Minibinder mutants against the hnRNP L RRM domain

The target is an RRM domain of human heterogeneous nuclear ribonucleoprotein L.

Target sequence: RIQHPSNVLHFFNAPLEVTEENFFEICDELGVKRPSSVKVFSGKSERSSSGLLEWESKSDALETLGFLNHYQMKNPNGPYPYTLKLCFS

Starting binder sequence: DSEEEIEKIKLAKRIYKRAIKTIFDHAKELTGKEAKGFSKKNKKQIAQLIIQVINHTSRTIRLILNL

All structures and binding effects described here are computed predictions, not laboratory measurements.

1. Q: How would binding shift if the starting binder, the first parent, took on R18H/R62Y? A: It would likely weaken. In binder helix 1, His18 keeps arginine's hydrogen bond to the target's Phe67 backbone but no longer reaches target Leu30 and Tyr71. That shorter reach may outweigh the new contact between binder Tyr62 and target Ile2.

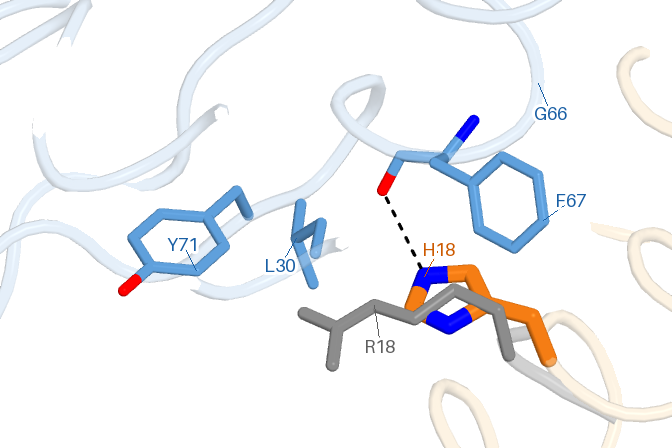
R18H, old side chain gray and new orange, with target Leu30, Gly66, Phe67 and Tyr71 in blue. The close-ups each come from a single predicted structure, whose polar contacts are dashed; some don't hold up in repeat predictions, and the text doesn't count them.

2. Q: Does G37K give better affinity than the parent has? A: No, poorer predicted affinity. Gly37, in binder helix 2, has no lasting target contact, and the mutant cannot be placed reliably, so contacts do not explain the loss.

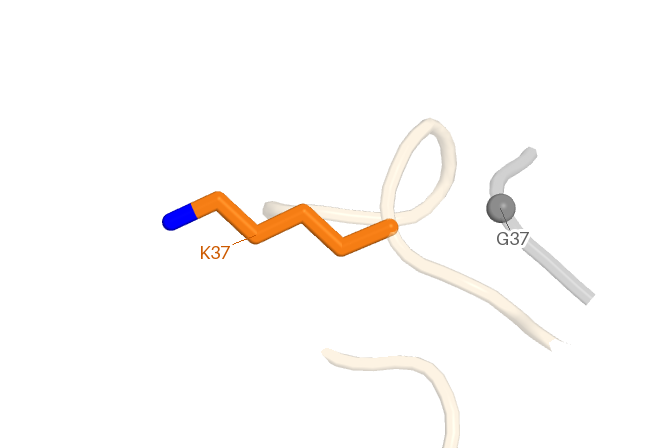
G37K, with the parent overlaid on the mutant's pose and no target residue nearby.

3. Q: If Q52Y/T60I/L63I were built, would it beat the parent? A: Probably not; it would fall far short. In the parent's helix 3, Leu63 rests on target Leu62, while Gln52 and Thr60 only graze the target. The mutant's placement is uncertain, and no single mutation can be blamed.

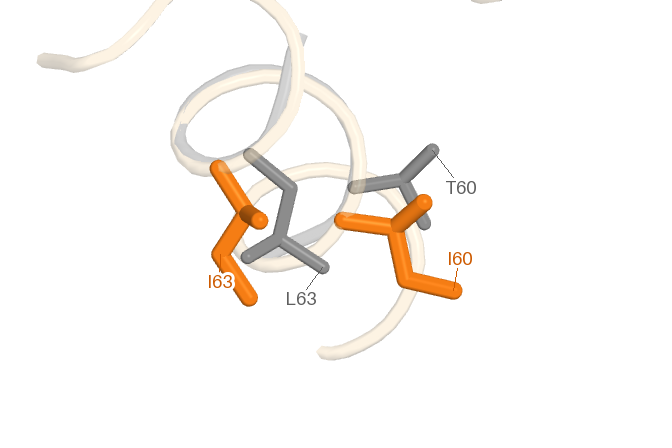
L63I and T60I, with the parent overlaid and no target residue nearby.

4. Q: Say we engineer in H26S/V53N/T60L. Gain, loss or no real change? A: A large predicted loss. In the parent, His26 on helix 1 hydrogen-bonds to target Gln72 and the His70 backbone, and Val53 on helix 3 lies against that histidine. Serine and asparagine may undermine this patch, though no dependable pose confirms it.

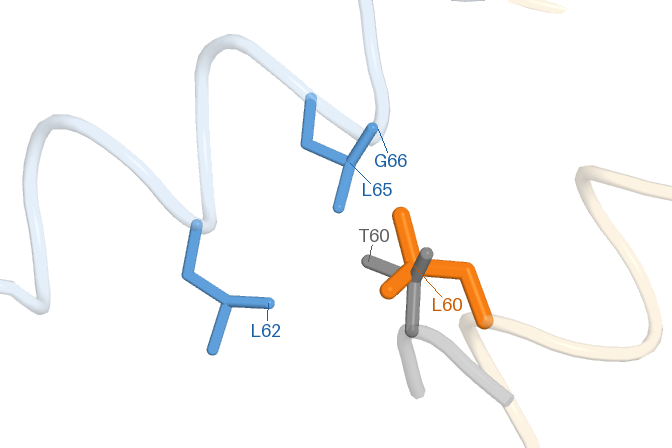
T60L with target Leu62, Leu65 and Gly66.

5. Q: Is H26F/R59E a stronger binder than the parent, or a weaker one? A: Weaker, as modelled. Binder Phe26 still touches target Gln72, but its ring cannot make histidine's hydrogen bonds. A new bond from Glu59, on binder helix 3, to the target's Ile2 backbone apparently fails to compensate.

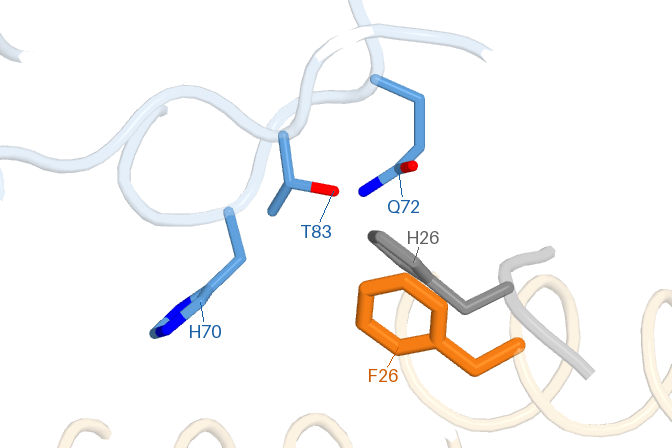
H26F with target His70, Gln72 and Thr83.

6. Q: What would you expect V53L/L63M to do to binding, if anything? A: Probably weaken it. Both binder positions keep their partners, and Met63 adds target Phe88. However, binder His56 stops nestling against target His70, possibly because the larger Leu53 crowds that spot.

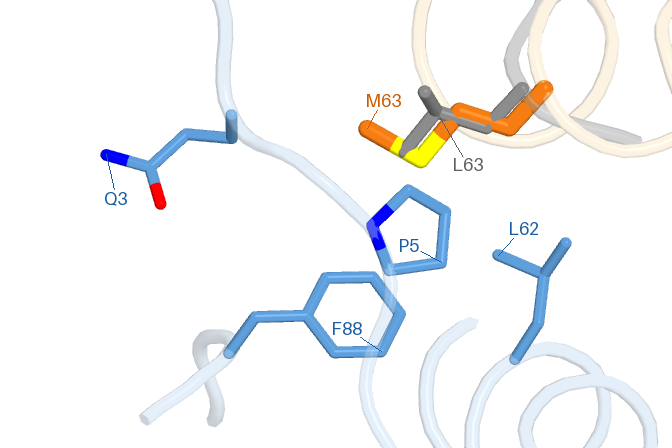
L63M with target Gln3, Pro5, Leu62 and Phe88.

7. Q: How would binding shift with D25N/H26A/Q52E? A: It would likely weaken greatly. The parent's Asp25 and Gln52 only skim the target, so removing the hydrogen-bonding His26 ring is the likeliest cause, although the mutant has no trustworthy pose.

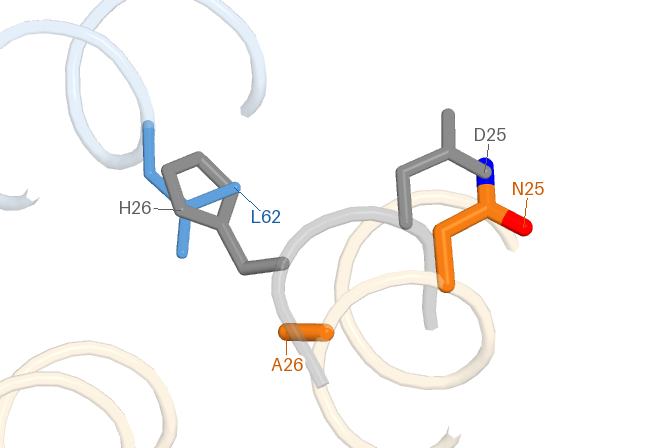
H26A and D25N, with the parent overlaid and target Leu62 drawn.

8. Q: Does N42E/Q52E/H56D give better affinity than the parent has? A: Yes, far better predicted affinity, and this mutant becomes the parent. On binder helix 3, Asp56 hydrogen-bonds to target His70, as histidine does, and its negative charge adds a salt bridge to target Arg1. Binder Glu42 makes no lasting contact and Glu52 only brushes His70, which suggests Asp56 matters most without isolating it.

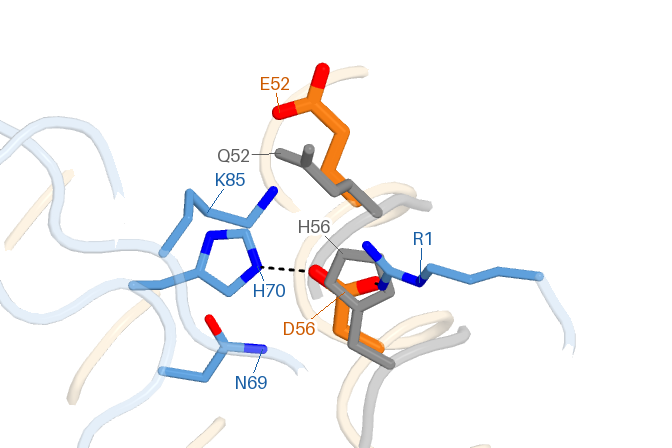
H56D and Q52E with target Arg1, Asn69, His70 and Lys85.

9. Q: If I15V/R18K/D25S were built, would it beat the parent? A: Probably not; it would fall short. Binder Val15 keeps isoleucine's partners, and Ser25 gives up only a faint contact. Binder Lys18 bonds to the target backbone at Phe67 and Asn69 but loses arginine's packing against Leu30 and Phe67, which may need the broad, flat guanidinium group.

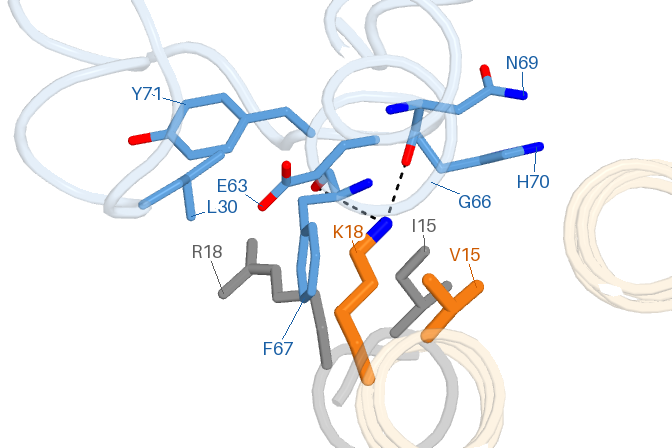
R18K and I15V with target Leu30, Glu63, Gly66, Phe67, Asn69, His70 and Tyr71.

10. Q: Say we engineer in R59K. Gain, loss or no real change? A: A predicted loss. Binder Arg59 sits near the similarly charged target Arg1, whereas Lys59 has no regular partner. The salt bridge from binder Asp56 to Arg1 and the contact from binder Thr60 to target Leu65 disappear, so the effect may be indirect.

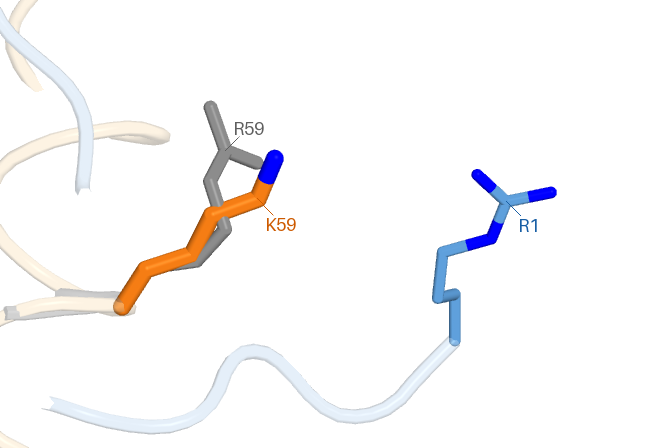
R59K with target Arg1.

11. Q: Is I15V/L49E a stronger binder than the parent, or a weaker one? A: Stronger, as modelled, and it becomes the parent. Binder Val15 still covers target Gly66 and Phe67. On helix 3, Glu49 lightly meets target His70 and Thr83, polar neighbours that may suit it better than leucine, while binder Phe38 and Glu42 gain target Tyr80. The Asp56 salt bridge vanishes here too, so it seems dispensable.

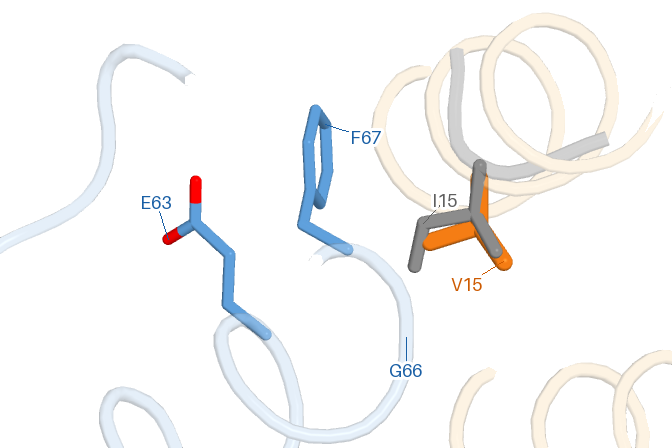
I15V with target Glu63, Gly66 and Phe67.

12. Q: What would you expect V53N to do to binding, if anything? A: Probably weaken it. Binder Asn53 touches target His70 just as valine does, so no lost contact explains this. Burying a polar amide there may be costly.

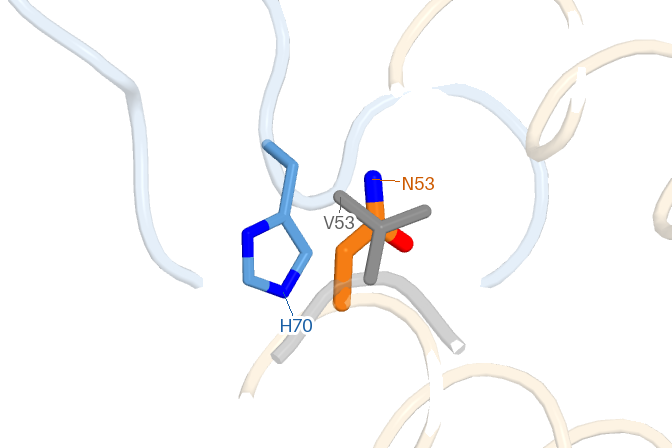
V53N with target His70.

13. Q: How would binding shift with E42I/I46V/V53Q? A: It would likely weaken. Binder Ile42 and Val46 lie against target Tyr80, and Gln53 again brings an amide to target His70. Binder Thr22, Glu29 and Phe38 lose target His70, Pro81 and Tyr80, respectively, suggesting a poorer overall fit.

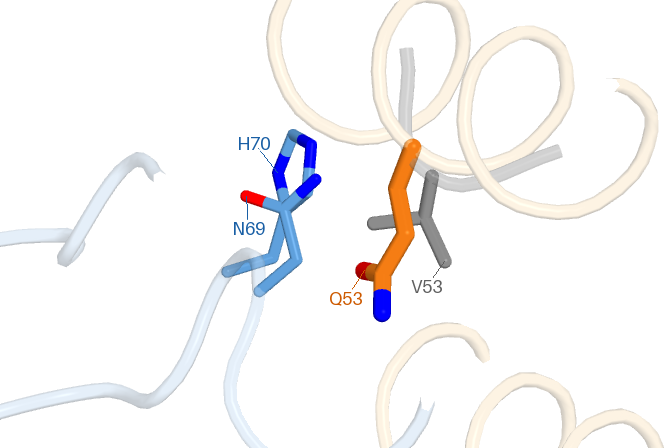
V53Q with target Asn69 and His70.

14. Q: Does E29M give better affinity than the parent has? A: Yes, better predicted affinity, and the mutation is carried forward. On binder helix 1, Glu29 contacts target Pro81, while Met29 reaches Tyr80 as well. A flexible, nonpolar side chain plausibly suits these rings better than a carboxylate.

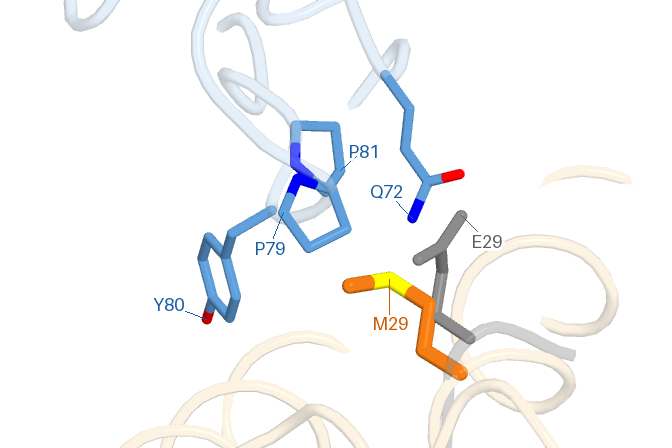
E29M with target Gln72, Pro79, Tyr80 and Pro81.

15. Q: If D25N/H26D/E42D were built, would it beat the parent? A: Probably not; it would fall short. Binder Asp26 still bonds to target Gln72 but loses the His70 backbone and Thr83, and binder Asp42 hardly reaches target Tyr80. Both side chains may be too short. Binder Asn25 remains peripheral.

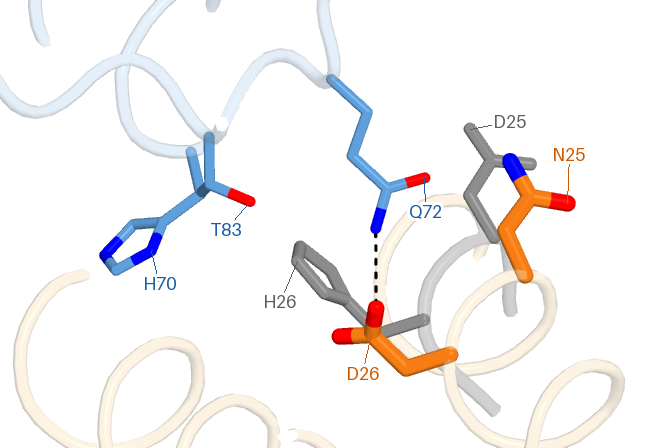
H26D and D25N with target His70, Gln72 and Thr83.

16. Q: Say we engineer in E42A/Q45M/R59W. Gain, loss or no real change? A: No real change is predicted, so the parent stays. Binder Ala42 still meets target Tyr80, which Met45, like glutamine, merely grazes. Binder Trp59 spreads over target Arg1 and Ile2, an added contact that seems either unimportant or offset by the other mutations.

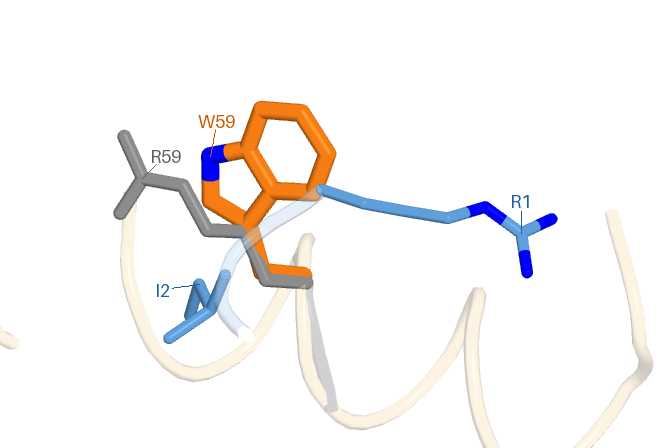
R59W with target Arg1 and Ile2.

17. Q: Is H26Y a stronger binder than the parent, or a weaker one? A: Weaker, as modelled. Binder Tyr26 keeps the bond to the target's His70 backbone but trades the Gln72 bond for one to Thr83, and binder Thr22 loses His70. The longer ring may nudge helix 1 out of place.

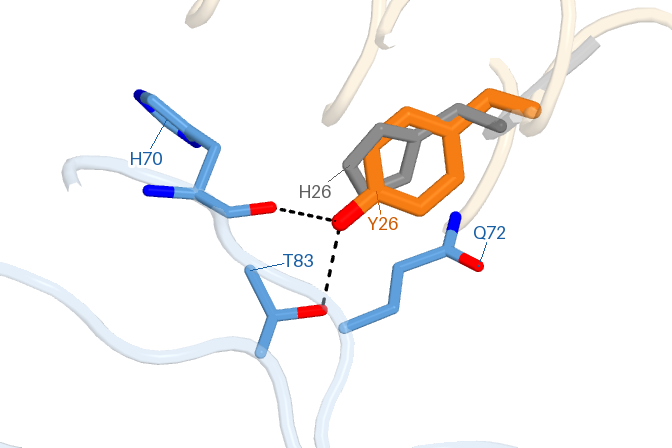
H26Y with target His70, Gln72 and Thr83.

The best design overall is mutant 14, which carries I15V/E29M/N42E/L49E/Q52E/H56D and is predicted to bind far better than the starting binder.

Final sequence: DSEEEIEKIKLAKRVYKRAIKTIFDHAKMLTGKEAKGFSKKEKKQIAQEIIEVINDTSRTIRLILNL

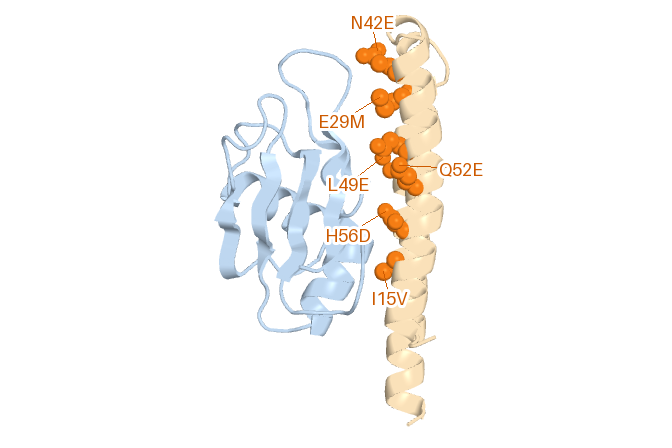
The final complex, target pale blue and binder pale orange, with side chains that differ from the start as orange spheres.

On binder helix 1, the predictions favor Arg18 across target Leu30 and Phe67, Thr22 against target His70, and His26 bonding to target Gln72 and the His70 backbone. They also favor nonpolar Met29 on target Tyr80 and Pro81, while valine suffices at binder position 15 beside target Gly66 and Phe67.

On helix 3, they favor small, nonpolar Val53 against target His70, flanked by acidic side chains. In the final model, binder Glu49 and Glu52 form salt bridges with target Lys85, and Asp56 hydrogen-bonds to target Asn69 and His70, although none of these acids is tested alone. Binder Leu63 and Ile64 cover target Leu62, while Glu42, Ile46 and the loop residue Phe38 gather around target Tyr80.

The changes to avoid are replacing binder His26 or Arg18, putting a polar or larger residue at 53, and putting lysine at 37 or 59. Leu63 also seems best kept, though the evidence for it and for Arg18 comes only from combined mutations.